# Nanobody substitutions against a Streptomyces STAS domain protein

The target is a STAS domain-containing protein from Streptomyces.

Target sequence: MDISRADHFRHVFLAALSGERLHHDVVVDLQHLSFCDSSGLNALLAARIVAAESSQNLYLAAPREQFTRLLEITGAGNLFTIEPVPPL

Starting nanobody sequence: QVQLQESGGGLVQAGGSLRLSCAASGRTDSIDIMGWFRQAPGKEREFVATVDLIEPMLVYADFVKGRFTLSRDNAKNMVYLQMNSLKPEDTAVYYCGAVTSTRRRSGLDEFAYWGQGTQVTVSS

The predicted pose of the binder on its target:
């Protein structure tokens, strides 16, 4: 997920994070995401901030090795709740 | 213009299964994201699940974990919602929505196109 796609994912997260009436948590299934750069990570971080404003949590599920290494390199791993197994 | 048509709703007993389908037609090459929402009587429309049609990333509400599976057929511009282990609280009208690459708005307004909805009724 790169800079050209980050804006599209922002749309998904805004729709999913309807804070006025719903307090359900949101799960982002990463099991099929083979590549994510810093632009993609920033989109997820922005979504986390939006979720927090609505008293919702954003969970990341089943990240692949490339994404896990990105979290290690950037030091962002502690900002997310990560489930190591697929949600289904 | 894009048109969306849901199908597959109906009456089912608790614990049962249904498979909803959403067919997109019209200018479908502009569709970036498709998703499912639901609305029970007297309640606001709530998010169920979305899929990015270009990158393989799924987003869903935690209440469907382990029960609903979203899948797609890119060649046919179809999205499916397999609903298992249905509960009476899943009773709602289920809507398919689409996000296109055109001018955007915030919140649910990001979904520029909606289907008519399909009723799912789960009896106890």

Every structure and outcome here is a computed prediction, not a measurement.

Variant 1. Q: The binder's Leu108, in CDR3, has no steady target contact. How would a binder carrying Leu108Phe fare relative to the parent sequence? A: It is predicted to be on par, so the parent stays. Phe108 makes a backbone hydrogen bond with target Ser18, while binder Asp32 loses its hydrogen bond to target His8. The two changes may offset each other.

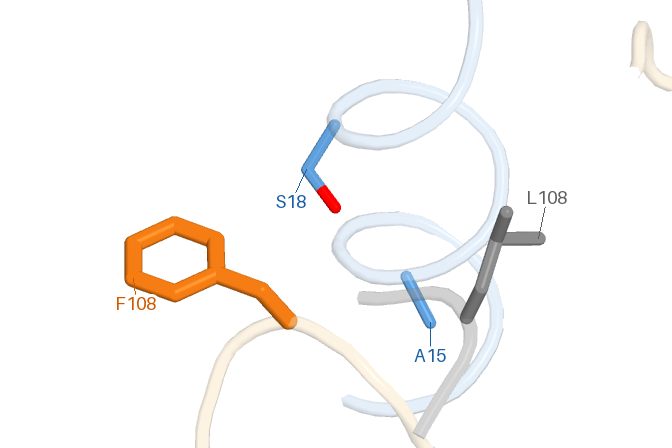
Leu108Phe near target Ala15 and Ser18, with the parent laid onto the new pose, the old side chain gray, the new one orange and target residues blue. The close-ups each come from a single predicted structure, whose polar contacts are dashed; the text counts only contacts that most of the models share.

Variant 2. Q: Arg104Asn replaces another CDR3 residue without a lasting contact. Which binds more strongly, variant or parent? A: Neither; they look equivalent in the prediction, and arginine stays. Asn104 also stays free of the target, which may be why its identity matters little. The bond from binder Asp32 to target His8 disappears again, at no apparent cost.

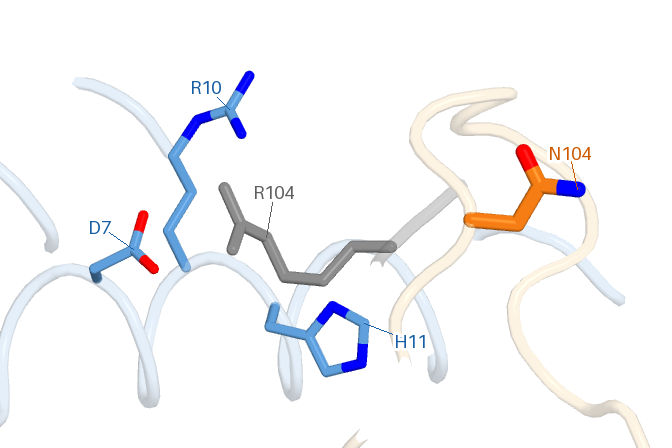
Arg104Asn with target Asp7, Arg10 and His11.

Variant 3. Q: Met57, in CDR2, rests against target Met1, Phe9 and Val28. Is the Met57Gln variant a stronger or weaker binder than the parent sequence? A: It is predicted to be far weaker and is dropped. No reliable pose emerges, but a polar amide is plausibly costly to bury among these hydrophobic side chains.

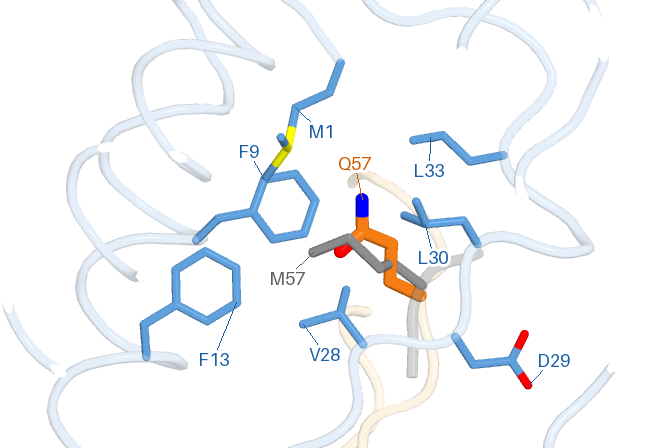
Met57Gln laid onto the parent's pose, among target residues including Met1, Phe9, Phe13 and Val28.

Variant 4. Q: Asp52, in CDR2, forms a salt bridge with target Arg5. Were the binder to carry Asp52Pro, how would it fare? A: About as well as the parent, by prediction, so aspartate remains. Pro52 gives up the salt bridge and leans on target Phe9, a nonpolar contact that may make up the loss.

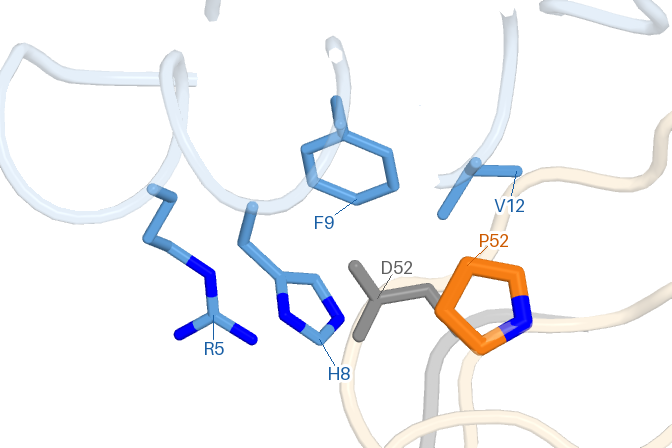
Asp52Pro with target Arg5, His8, Phe9 and Val12.

Variant 5. Q: Glu55, in CDR2, touches target Met1 and forms a salt bridge with target Arg5. Which binds more strongly, Glu55Arg or the parent sequence? A: The parent, by a large predicted margin, and it is retained. The variant cannot be placed with confidence. Reversing the charge probably turns attraction to Arg5 into repulsion.

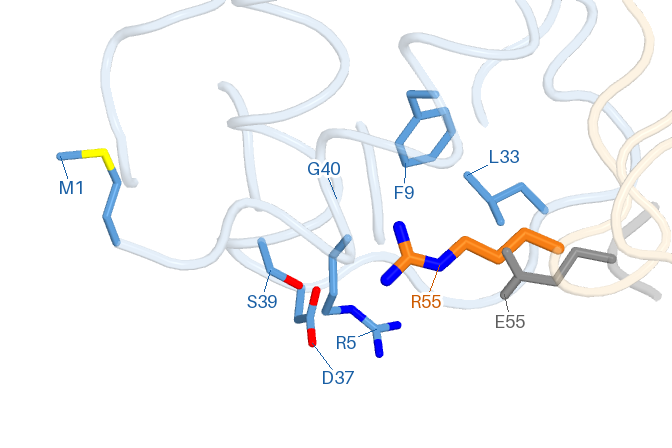
Glu55Arg with target residues including Met1, Arg5, Phe9 and Leu33.

Variant 6. Q: Ile33, in CDR1, sits against target Val12. Is Ile33Val stronger or weaker than the parent? A: Neither, as modelled, and isoleucine stays. Valine still reaches Val12, so the missing methyl group seems dispensable. Elsewhere, binder Asp52 replaces Asp32 in hydrogen bonding to target His8, and binder Glu46 approaches the like-charged target Glu20.

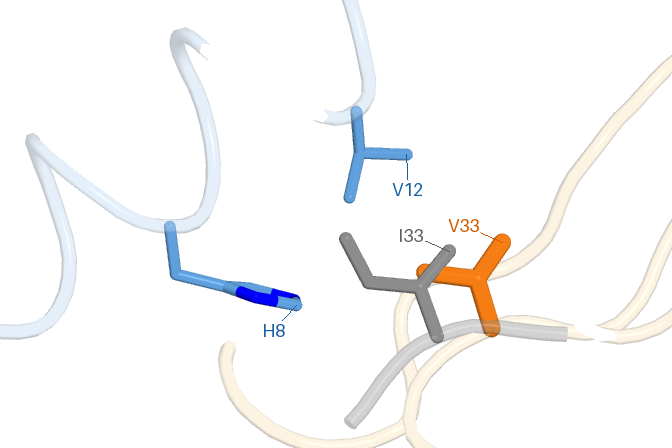
Ile33Val with target His8 and Val12.

Variant 7. Q: Arg103, in CDR3, makes no consistent contact with the target. How would a binder with Arg103Ser fare? A: It is predicted to do better and becomes the parent sequence. Ser103 makes no steady contact either, so local contacts do not explain the gain. Farther away, binder Asp52 gains packing and a hydrogen bond with target His8, and binder Val59 meets target Ala16. Binder Asp32 loses its bond to His8, and binder Ile54 leaves target Arg5.

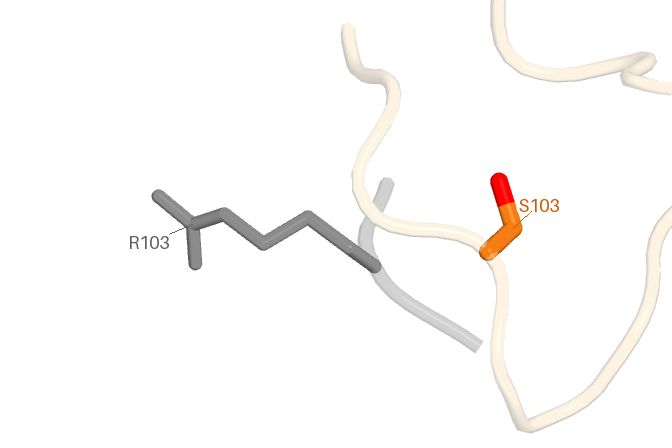
Arg103Ser, with the parent laid onto the new pose and no target residue near enough to draw.

Variant 8. Q: Val59, in CDR2, contacts target Ala16 and Val28. Which ranks as the stronger binder, Val59Phe or the parent? A: The variant appears stronger in the prediction and is carried forward. Phe59 keeps both contacts and adds target Val12, Phe13 and Val26, suggesting that the ring fills a hydrophobic space between helix and strand more completely. Binder Phe47, Met57 and Leu58 also gain contacts with target Val26, Leu30 and Asp29, respectively.

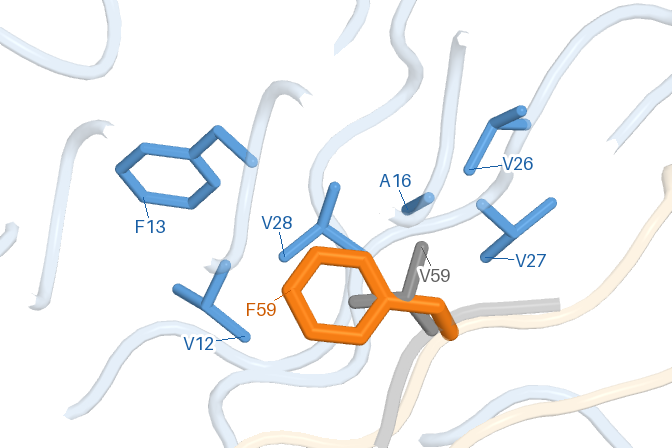
Val59Phe with target Val12, Phe13, Ala16, Val26, Val27 and Val28.

Variant 9. Q: Asp109, in CDR3, only grazes target Ser18. Is Asp109Leu a stronger or weaker binder than the parent sequence? A: Much weaker, by prediction, so it is discarded. There is no dependable pose, and so faint a contact does not explain the loss. The aspartate may help maintain the loop's shape.

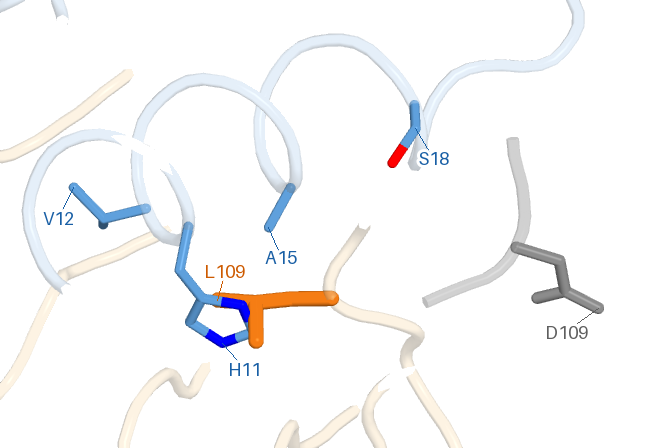
Asp109Leu laid onto the parent's pose, with target His11, Val12, Ala15 and Ser18.

Variant 10. Q: The binder's Ile33 still rests on target Val12. Were it changed by Ile33Asp, how would the binder fare? A: It is expected to do worse, and the parent stands. Asp33 touches Val12 and hydrogen bonds to target His8, but the pose shifts. Binder Asp52 and Ile54 regain target Arg5, binder Phe37 loses target Gly19, and binder Phe47 trades target Glu20 and Val26 for His24. A charge beside nonpolar Val12 may cost more than the new bonds repay.

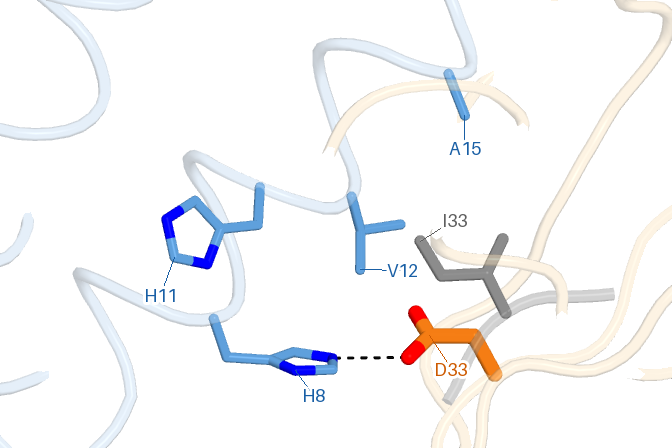
Ile33Asp with target His8, His11, Val12 and Ala15.

Variant 11. Q: In the current parent, Leu108 of CDR3 lies against target Ser18. Which binds more strongly now, Leu108Phe or the parent? A: They again look equivalent in the model, and leucine is kept. Phe108 forms its backbone hydrogen bond with Ser18, perhaps offset by binder Phe37 and Phe47 losing target Gly19 and Glu20.

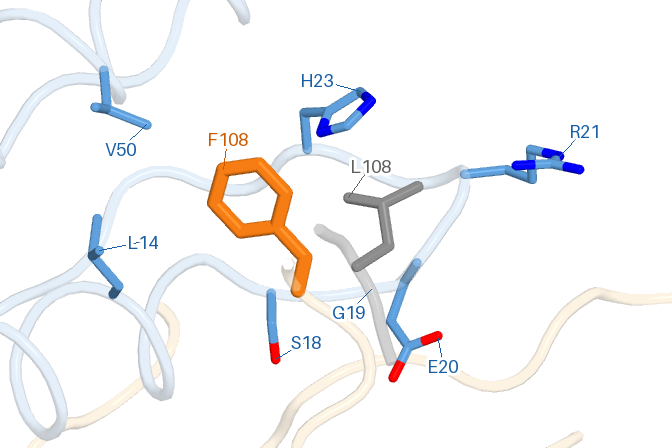
Leu108Phe with target residues including Ser18, Gly19, Glu20 and Arg21.

Variant 12. Q: Pro56, in CDR2, presses against target His32 and Leu33. Is Pro56Gly stronger or weaker than the parent sequence? A: It is predicted to be stronger and becomes the new parent. Gly56 only brushes His32, and binder Phe37 and Phe47 lose target Gly19 and Glu20, so contacts do not account for the gain. Glycine's flexibility may let the loop settle with less strain.

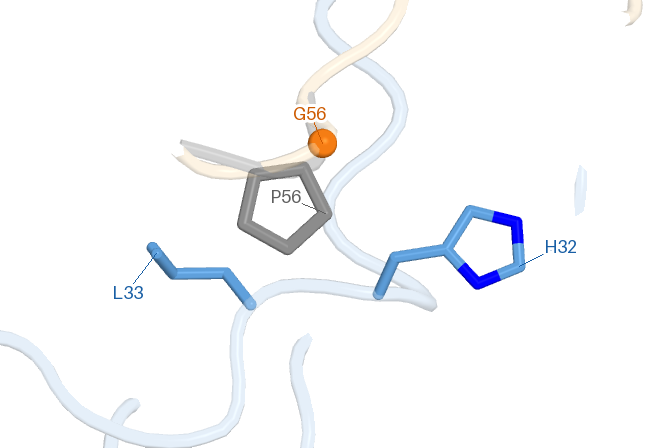
Pro56Gly with target His32 and Leu33.

Variant 13. Q: The binder's Asp52 now hydrogen bonds to target His8 and touches both it and Val12. How would Asp52Asn fare? A: Far worse than the parent in the prediction, so it is set aside. No trustworthy pose results. Asparagine is similar in size, which suggests that the charge or hydrogen-bonding pattern matters. Yet neutral proline is tolerated in an earlier parent, so charge alone is an incomplete explanation.

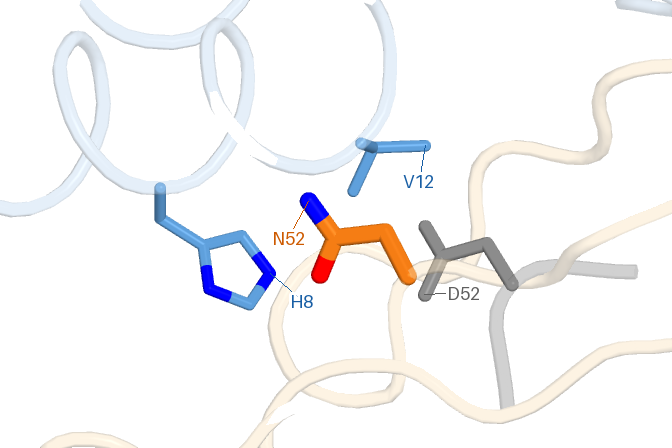
Asp52Asn with target His8 and Val12.

Variant 14. Q: Leu58, in CDR2, lies against target Asp29, and their backbones share a hydrogen bond. Which binds more strongly, Leu58Glu or the parent sequence? A: Neither is predicted to lead, and leucine stays. Glu58 brings a like charge close to Asp29 but preserves the hydrogen bond, suggesting that this position works mainly through its backbone.

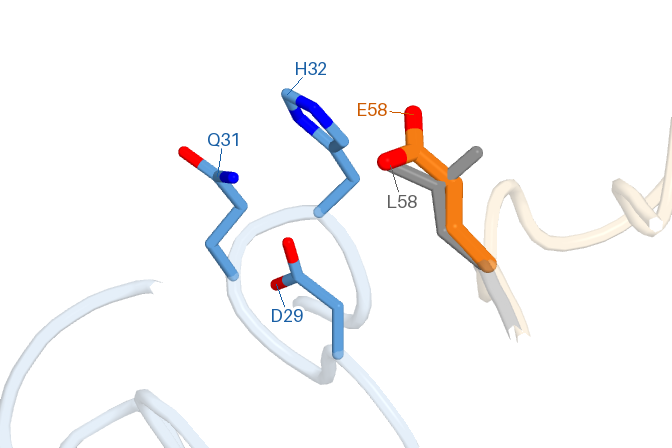
Leu58Glu with target Asp29, Gln31 and His32.

Variant 15. Q: Ile33Gln changes the CDR1 residue that meets target Val12. Is this variant stronger or weaker than the parent? A: Its computed binding is about the same, so the parent is unchanged. Gln33 maintains the Val12 contact. Taken with valine and aspartate, this suggests that the site accepts neutral side chains, even a polar one, more readily than a negative charge.

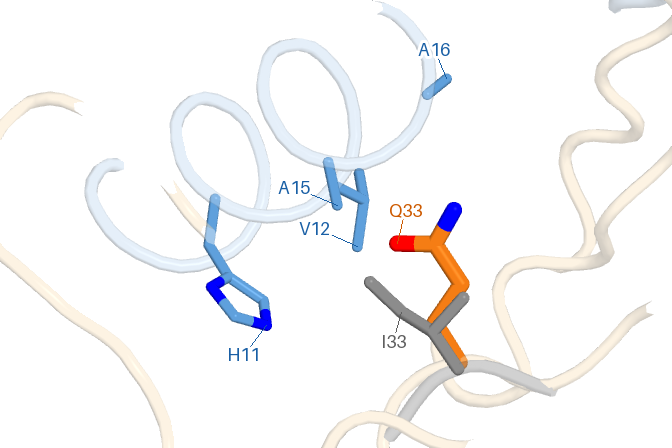
Ile33Gln with target His11, Val12, Ala15 and Ala16.

Variant 16. Q: Asp52Tyr replaces the CDR2 aspartate that engages target His8 and Val12. How would the binder fare with it? A: It is predicted to do far worse, and aspartate is retained. Without a convincing pose the cause is uncertain, but tyrosine may be too bulky for a site that accommodates aspartate or, earlier, compact proline.

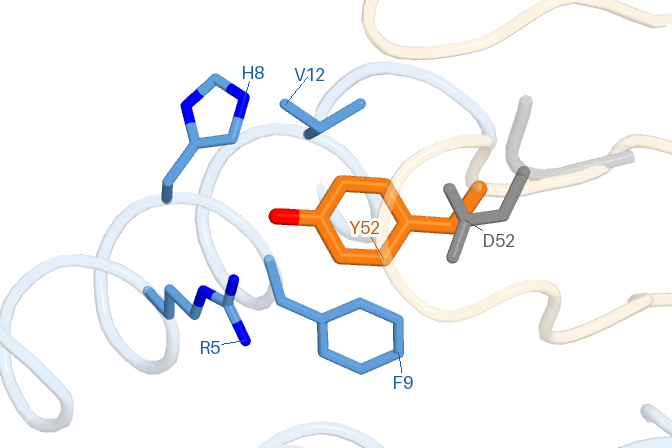
Asp52Tyr with target Arg5, His8, Phe9 and Val12.

Variant 17. Q: Val99, in CDR3, leans on target His11. Which binds more strongly, Val99Ser or the parent sequence? A: The variant appears stronger as modelled, and the substitution is kept. Ser99 hydrogen bonds to His11. A small hydroxyl group probably suits the polar imidazole ring better than valine's methyl groups do.

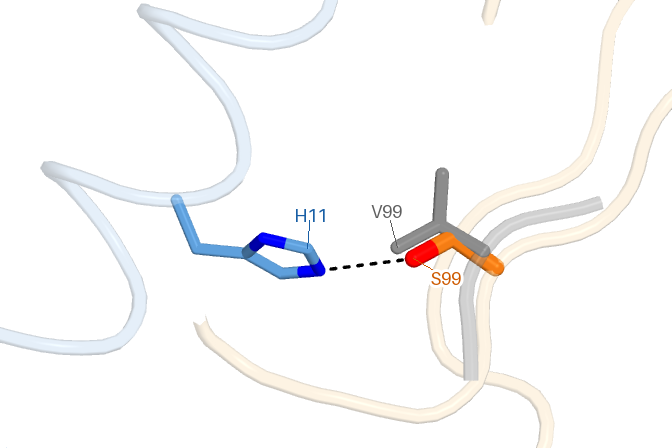
Val99Ser with target His11.

The best design overall carries Arg103Ser, Val59Phe, Pro56Gly and Val99Ser. It is predicted to bind far better than the starting nanobody, with a confidently modelled interface.

Final sequence: QVQLQESGGGLVQAGGSLRLSCAASGRTDSIDIMGWFRQAPGKEREFVATVDLIEGMLFYADFVKGRFTLSRDNAKNMVYLQMNSLKPEDTAVYYCGASTSTSRRSGLDEFAYWGQGTQVTVSS

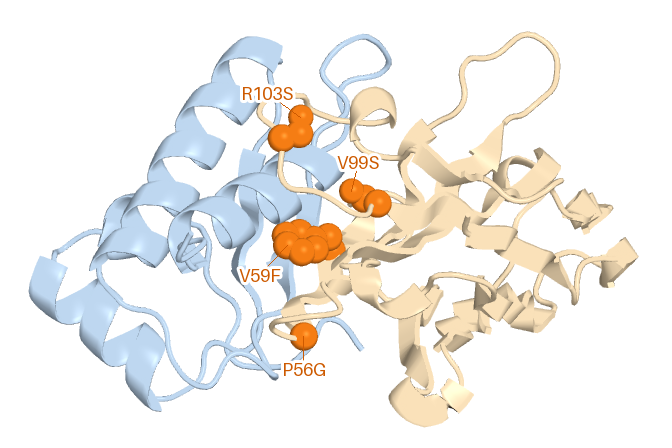
The whole final complex, with the target pale blue, the binder pale orange and the side chains that differ from the start as orange spheres.

The predictions favor an interface built around the binder's CDR2. An aromatic Phe59 spans target Val12, Phe13, Ala16, Val26 and Val28, while a hydrophobic Met57 meets target Phe9, Phe13, Leu30 and Leu33. Alongside them, the backbones of binder Leu58, Tyr60 and Asp62 pair with target Asp29, Val27 and Asp25. The target helix's polar residues favor matching binder partners: acidic Glu55 for Arg5, Asp52 for His8 and a small, hydrogen-bonding Ser99 for His11. Glycine at binder position 56 and serine at 103 are also preferred, for reasons the contacts leave open.

On the binder, the predictions argue against glutamine at 57, a positive charge at 55, asparagine or tyrosine at 52, and aspartate at 33. They also disfavor leucine at 109, even though the original aspartate hardly meets the target. Positions 58, 104 and 108 tolerate the substitutions tried, with no predicted gain.